An arginine on a loop of the target offers a binder several things at once: a positive charge, a long side chain to lie against, and hydrogen-bonding partners. It belongs to 5-oxoprolinase subunit B from Rhodobacterales, and the binder facing it is a nanobody.

The target sequence: MRHPQADRFPELCPFGMDGFLVRFALGFSEQANRAARDFGAEAARLPGVCEVVPALASVQIRLDLAQVDRAQGAAALRGLIRERDWLDRAEVRAQRCWHLPISFDGDDAPGLAQAAAKTGLGEAAAVAQILDARPRILAIGFAPGQPYLGLLPRPWDFPRRDSLADVPAGALTVAIRQLVLFANPSPTGWLQIARTAFRPFQPEADDPMPLRPGDMIRFHRISAAERLTLAESGDMGGARLEYLT

The starting nanobody: EVQLVESGGGLVQPGGSLRLSCAASGRTLSLLDMAWFRQAPGQEREFVAGIDLIDNSTLYADSVRGRFTNSRDNSKNTLYLQMNSLRAEDTAVYYCAAETRLYFLEGVRPENYDYWGQGTLVTVSS

The two are predicted to dock like this:
């Protein structure tokens, strides 16, 4: 069966003076998200590509114009687009799993009751679904190191609010079957259901953005008191990386 | 690449209405997340209204909610801001802004946007 977006996508667009955006869909789909990551990994191997930033349904590609000109880069990217049906590909297994301590206690979860109501679950069942979810990092963006995670089960398919509330750094927020872990204090229409001591952007570390697109996340429940203790221990906030076989 | 041109500003009495337009070129509106910002004299640029590319959901600053309506017409490649019940504090230069990365988060800060128009002045005065 032909993919419904094949005639328009992938689309190669100019992006800035030294780059391109390759788009795989107008909106989010698991196929487009996989395509963006897979294409980005292959594009990173092309001569003169110096930066690749996958997003939810697109990938930004920047060239080193000292190595290739824009026309050479465009031709290479078009060639790569034609090499495969990027939208008709099997899911790649996660190679890394982050174990992320999160708190659902009190002020760490001011939107939990509302989110549970939107799912039609009780709060305990909603928390259990988050703890069991094993989501993947779909993209890193909006702020340095900031992950989008998904997909959650279908009861979590509800829209953002049409009003903003402030969330703190470390807020785990939900809408549209996705989670966002906010790197910084931000206003948002997403519902804060938990909080972590983990910092996704660690500018003083050897690896300032330790999370990568495609990583799996496992959540581990902790108390608010434990979260505060972990925050004092460093920017990892108790997060631990496991390499999967 | 993406070019944004605002129009429709002018002088209006308190309680009056204006409709601002932002014509996009270089890329279709269906490929852009867009917002309106404004900057009053001596103030920083502030978010007014946003519209999400994917689900057409709209977000308003509290100061304009219920008075302003953000909409778009993809056939004309144009974003609109209908401003009703205008007040003196709405006096500002109004900017159209756009970005292409599709994050589903509310871009309420100027740094969330890659492309900007030159602005259109709205003056609300008796």

Residues are numbered sequentially along each chain, not by an antibody scheme. Every structure here, and every gain, loss or tie, is computed rather than measured.

At the start, that arginine, Arg160, forms salt bridges with Asp52 and Asp55 in the nanobody's CDR2 loop, while CDR3 covers a patch that includes target Phe142, Tyr148 and Trp190. Each trial makes replacements in the best design so far, the incumbent.

## Trial 1: Position 109

Does the nanobody attach better after changing arginine 109 to tyrosine? No, it is predicted to attach less well.

In CDR3, Arg109 hydrogen-bonds to the backbone of target Pro185. A stiffer tyrosine may be unable to copy that bond, but the variant cannot be placed reliably enough to tell. Arginine stays.

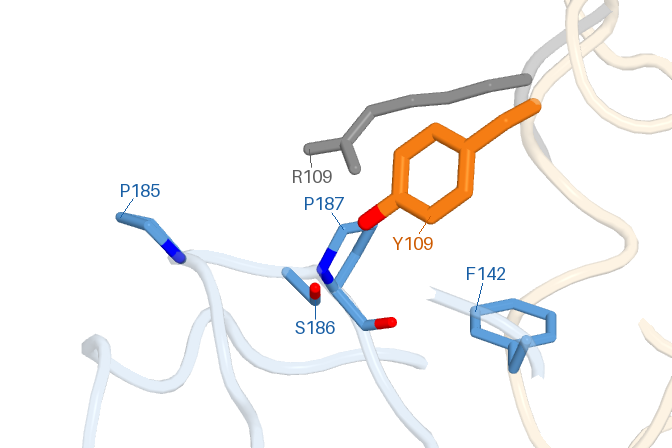
Arginine 109 (gray) to tyrosine (orange), overlaid on the incumbent's pose, with target Phe142, Pro185 and Pro187 in blue. Throughout, dashed lines are the polar contacts of just the one model drawn; the text follows the consensus of the predictions, so the two can differ.

## Trial 2: Positions 55 and 112

Is it true that changing aspartate 55 to tyrosine and asparagine 112 to leucine leaves binding about equal? It is not: the variant is predicted to bind worse.

The pair removes a CDR2 salt bridge to target Arg160 and alters a CDR3 residue resting on target Phe142. With no trustworthy structure, neither replacement can be singled out, and both are dropped.

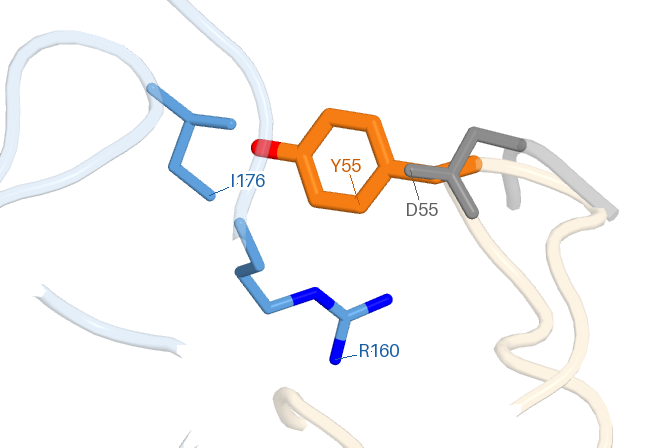
Aspartate 55 to tyrosine, overlaid on the incumbent's pose, with target Arg160 and Ile176.

## Trial 3: Positions 31, 57 and 106

How is binding affected by changing leucine 31 to tryptophan, serine 57 to tyrosine and glutamate 106 to leucine? Predicted binding improves greatly.

In CDR1, Leu31 lies against target Arg23 and Leu26, whereas the broader tryptophan covers Arg23 and Glu11. In CDR2, serine's hydrogen bond to target Arg160 gives way to a tyrosine that lies along Arg160 and Arg161 and bonds to the latter's backbone. Nearby, binder Tyr60 gains a backbone hydrogen bond with target Asp162.

In CDR3, Leu106 only grazes target Phe142, giving up glutamate's hydrogen bonds to Thr188 and Gly189. The new aromatics look like the source of the gain, though nothing isolates them. All three replacements enter the incumbent.

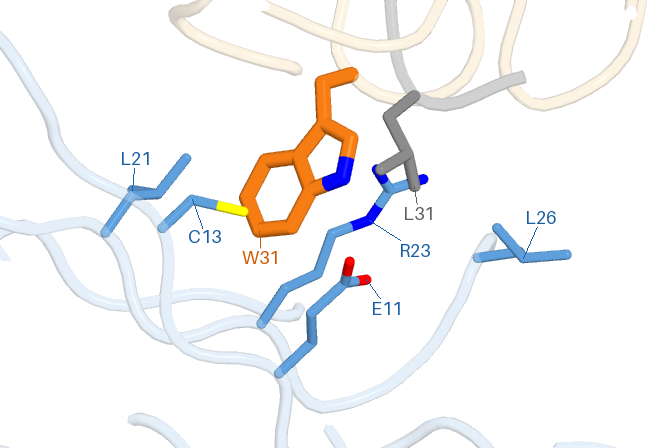
Leucine 31 to tryptophan, with target Glu11, Arg23 and Leu26.

## Trial 4: Position 107

Does changing glycine 107 to aspartate cost affinity? Yes, computed affinity falls.

This CDR3 glycine hardly reaches target Phe142, and aspartate makes fuller contact. A carboxylate is a poor partner for a nonpolar ring, however, and the loop may also need glycine's flexibility. Glycine remains.

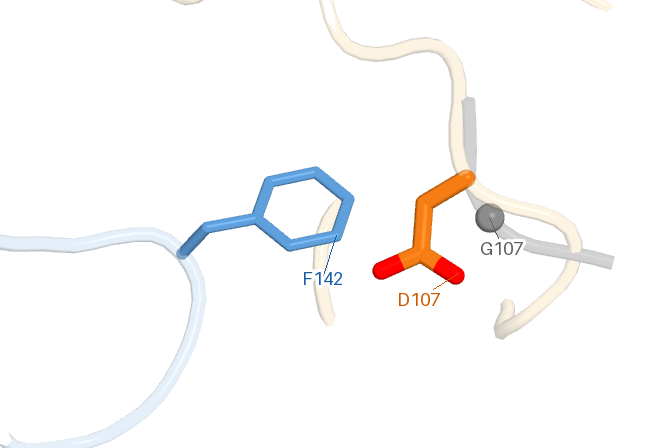
Glycine 107 to aspartate, beside target Phe142.

## Trial 5: Positions 57, 59 and 107

Is attachment any better after changing tyrosine 57 to phenylalanine, leucine 59 to serine and glycine 107 to leucine? No, it is predicted to be far worse.

Phenylalanine lacks tyrosine's hydroxyl, the likely link to the backbone of target Arg161. Serine offers little of the surface that Leu59 lays against target Asp162, Ser163 and Leu164, and leucine could crowd CDR3. These are inferences, since the variant's position is uncertain. The incumbent stands.

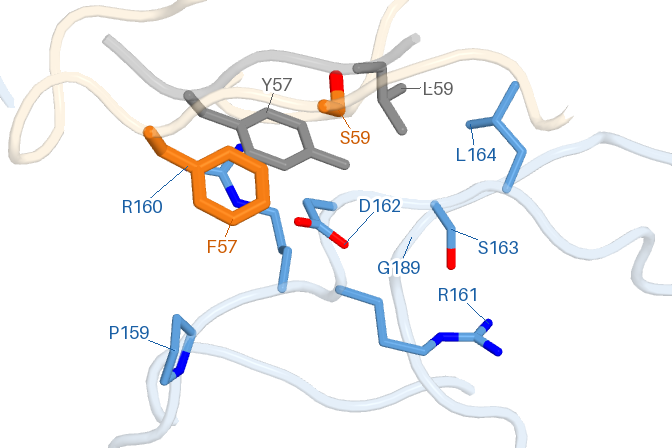
Tyrosine 57 to phenylalanine and leucine 59 to serine, with the target stretch from Pro159 to Leu164.

## Trial 6: Positions 27 and 105

Does a variant changing arginine 27 to isoleucine and leucine 105 to proline match the incumbent? No, its modelled binding is worse.

Leu105 in CDR3 nestles among target Phe142, Tyr148, Phe182 and Trp190. Proline keeps only Tyr148, and its binder neighbours Tyr103 and Phe104 lose contacts too. In CDR1, Ile27 meets target Cys13, where arginine only skims Pro14 and Leu21. Underfilling the aromatic pocket is the likelier cause, and neither replacement is kept.

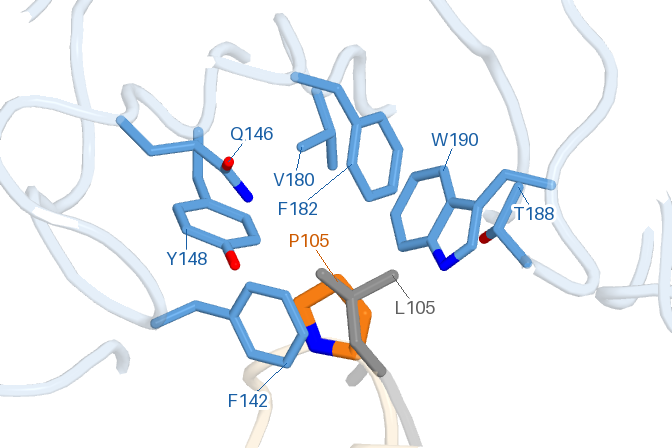
Leucine 105 to proline, among target Phe142, Tyr148, Phe182 and Trp190.

## Trial 7: Positions 104 and 114

What happens to binding on changing phenylalanine 104 to serine and aspartate 114 to methionine? It is predicted to improve.

Both sit in CDR3. Serine gives up the ring's contacts with target Phe28, Leu56 and Ile176, but keeps the backbone hydrogen bond to Arg160, rests against Trp190 and adds a hydrogen bond to Gln178. Met114 reaches target Phe15, whereas aspartate has no consistent partner. Either the polar bond or the new nonpolar contact could be responsible, and both replacements carry forward.

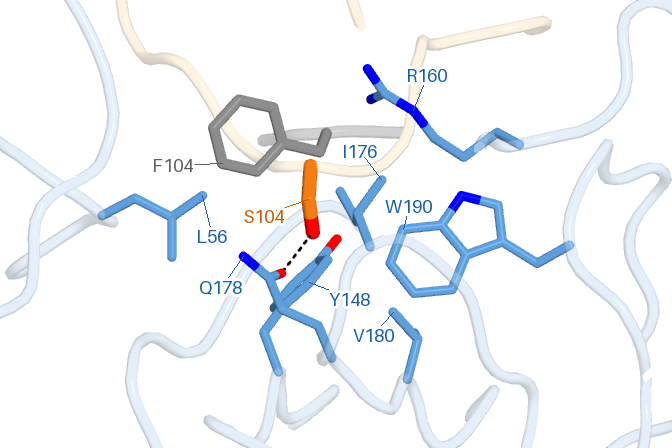
Phenylalanine 104 to serine, with target Arg160, Gln178 and Trp190.

## Trial 8: Position 57

Is affinity lost on changing tyrosine 57 to glutamine? Yes, and the predicted loss is large.

Glutamine still touches target Arg160 and bonds to its backbone, but the packing and hydrogen bond with Arg161 disappear. This lone replacement suggests that a flexible polar chain cannot stand in for a flat ring tipped with a hydroxyl. Tyrosine stays.

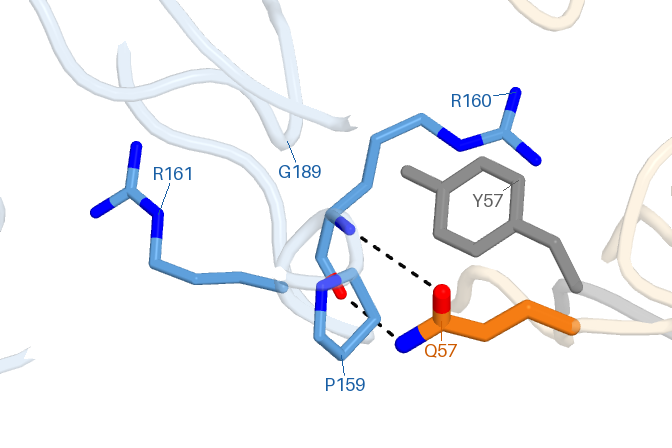
Tyrosine 57 to glutamine, with target Arg160 and Arg161.

## Trial 9: Positions 57, 59 and 115

Does the nanobody hold on better after changing tyrosine 57 to histidine, leucine 59 to isoleucine and tyrosine 115 to serine? No, it is expected to hold less well.

Histidine keeps target Arg160 but loses Arg161. Isoleucine meets the same residues as leucine, and Ser115 in CDR3 gives up only a faint touch on target Phe15. The shorter reach at position 57 is a plausible cause, and the incumbent is unchanged.

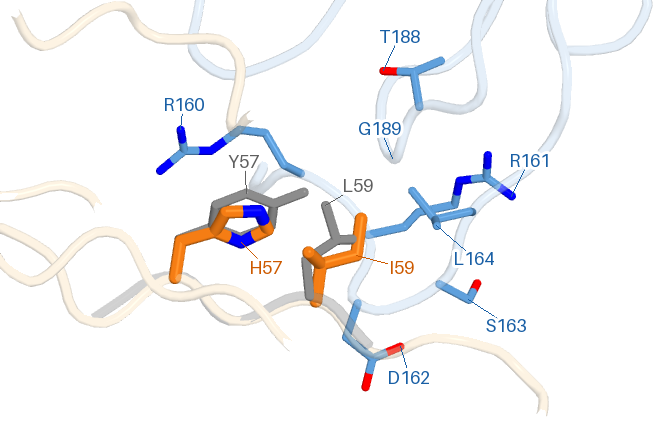
Leucine 59 to isoleucine and tyrosine 57 to histidine, along target Arg160 to Leu164.

## Trial 10: Position 103

Is binding about equal after changing tyrosine 103 to aspartate? No, the variant is predicted to bind better.

This CDR3 tyrosine spreads over target Ala55, Ala139 through Phe142, and Tyr148. Aspartate retains only Phe142 and Tyr148, so the local contacts do not explain the gain. The loop may settle differently: binder Thr100 takes over from Arg101 against target Phe15, binder Leu102 reaches target Leu21, and binder Arg27 no longer sits near the like charge of target Arg23. Asp103 joins the incumbent.

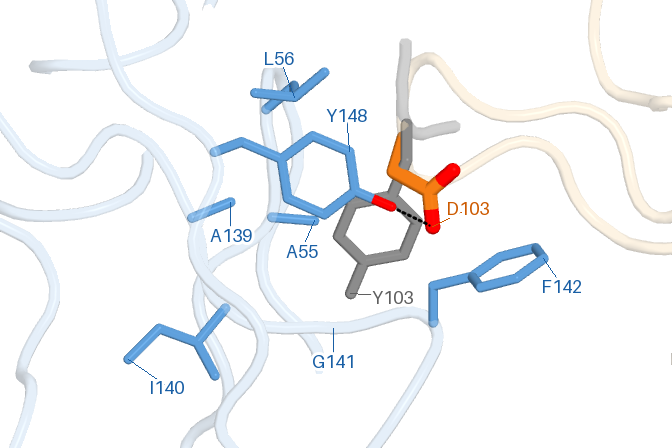
Tyrosine 103 to aspartate, with target Ala55, Ile140, Phe142 and Tyr148.

## Trial 11: Positions 54 and 55

How does binding respond to changing isoleucine 54 to phenylalanine and aspartate 55 to serine? Favorably, according to the prediction.

In CDR2, phenylalanine extends isoleucine's contact with target Leu26 to Gly27, while serine surrenders the salt bridge and merely brushes Arg160. The ring's wider coverage may outweigh a charge pair that contributes little. Both replacements are kept.

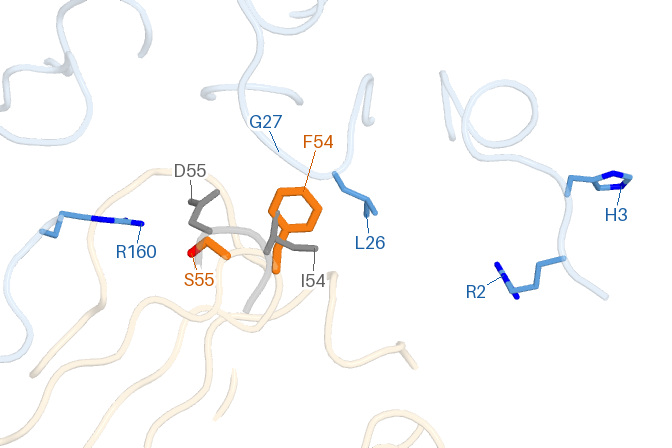
Isoleucine 54 to phenylalanine and aspartate 55 to serine, with target Leu26, Gly27 and Arg160.

## Trial 12: Position 30

Does affinity drop on changing serine 30 to asparagine? No, predicted affinity is about the same.

Either polar side chain in CDR1 only skims target Leu26, as suits a position at the rim. Some contacts lapse elsewhere, including binder Trp31 with target Glu11, at no evident cost. The incumbent keeps serine.

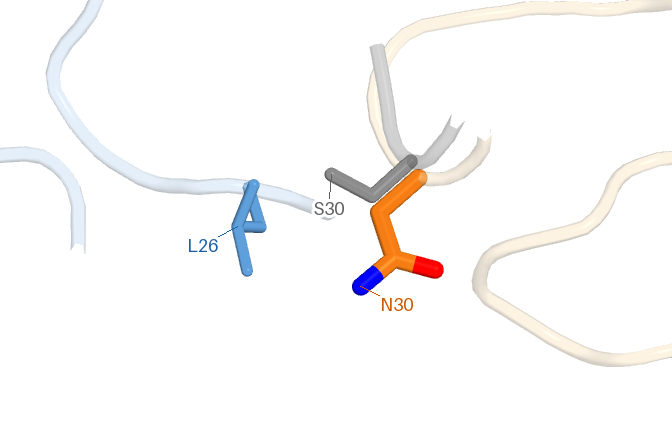
Serine 30 to asparagine, beside target Leu26.

## Trial 13: Positions 106, 109 and 112

Does attachment improve on changing leucine 106 to tyrosine, arginine 109 to serine and asparagine 112 to lysine? No, modelled attachment is far weaker.

In the incumbent's CDR3, Arg109 bonds to the backbone of target Pro185, while Asn112 and, marginally, Leu106 touch target Phe142. Serine is probably too short for that bond, and the larger newcomers may crowd the ring, but no dependable structure confirms this. None is retained.

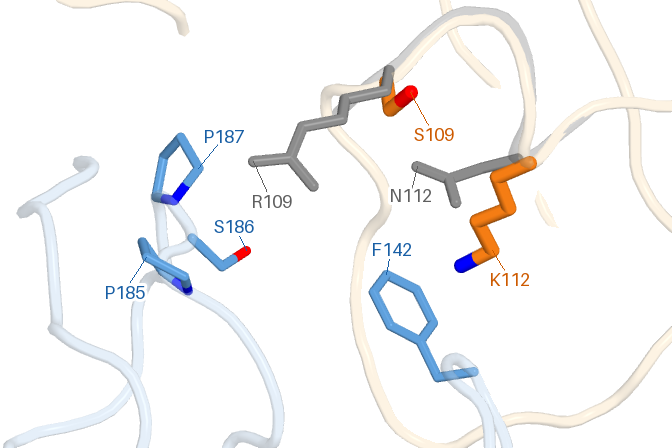
Arginine 109 to serine and asparagine 112 to lysine, overlaid on the incumbent's pose, with target Phe142 and Pro185.

## Trial 14: Positions 31, 57 and 104

Is it true that changing tryptophan 31 to leucine, tyrosine 57 to serine and serine 104 to phenylalanine makes little difference? No, predicted binding is far worse.

Restoring these starting residues removes the rings against target Arg23 and Arg160, along with the serine that bonds to target Gln178. The variant finds no convincing placement, so the loss cannot be divided among them. The incumbent stands.

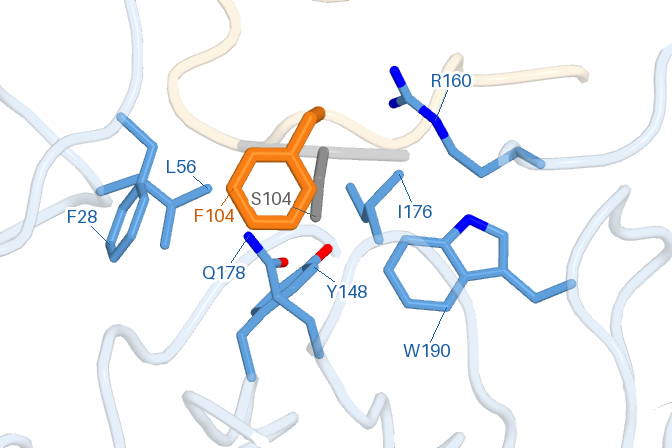
Serine 104 to phenylalanine, overlaid on the incumbent's pose, with target Arg160, Gln178 and Trp190.

## What this target wants

The best design comes from trial 11 and is predicted to bind far better than the start, with a confidently modelled interface. It carries Trp31, Phe54, Ser55, Tyr57, Asp103, Ser104, Leu106 and Met114.

Its sequence: EVQLVESGGGLVQPGGSLRLSCAASGRTLSWLDMAWFRQAPGQEREFVAGIDLFSNYTLYADSVRGRFTNSRDNSKNTLYLQMNSLRAEDTAVYYCAAETRLDSLLGVRPENYMYWGQGTLVTVSS

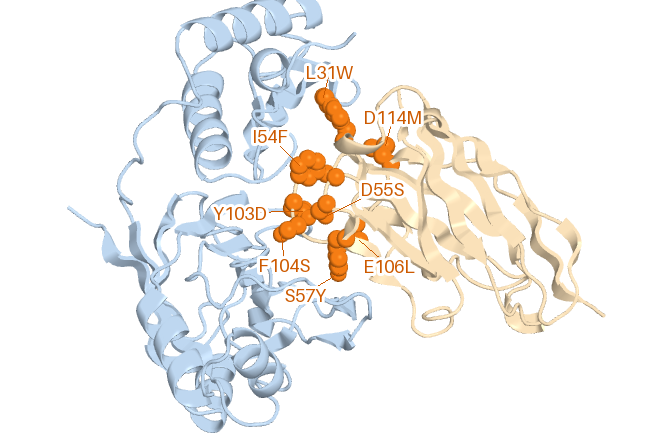
The final complex, with the target pale blue, the binder pale orange and side chains that differ from the start as orange spheres.

The predictions most clearly favor tyrosine at binder position 57, lying on target Arg160 and bonding to the backbone of Arg161. Binder Leu59, Tyr60 and Arg65 continue along that target loop. Aromatics at binder positions 31 and 54 cover the surface around target Arg23 and Leu26, though each is supported only in combination.

In CDR3, the predictions favor leucine at 105 to fill the aromatic pocket, preceded by small polar residues: in the final model, Asp103 hydrogen-bonds to target Tyr148 and Ser104 to target Gln178. They also favor glycine at 107 and a long arginine at 109 reaching the backbone of target Pro185.

They argue against trading away Tyr57 or Arg109, enlarging Gly107 and, probably, putting proline at 105. Neither the salt bridge from position 55 nor the large rings at 103 and 104 are needed for the best predicted binding.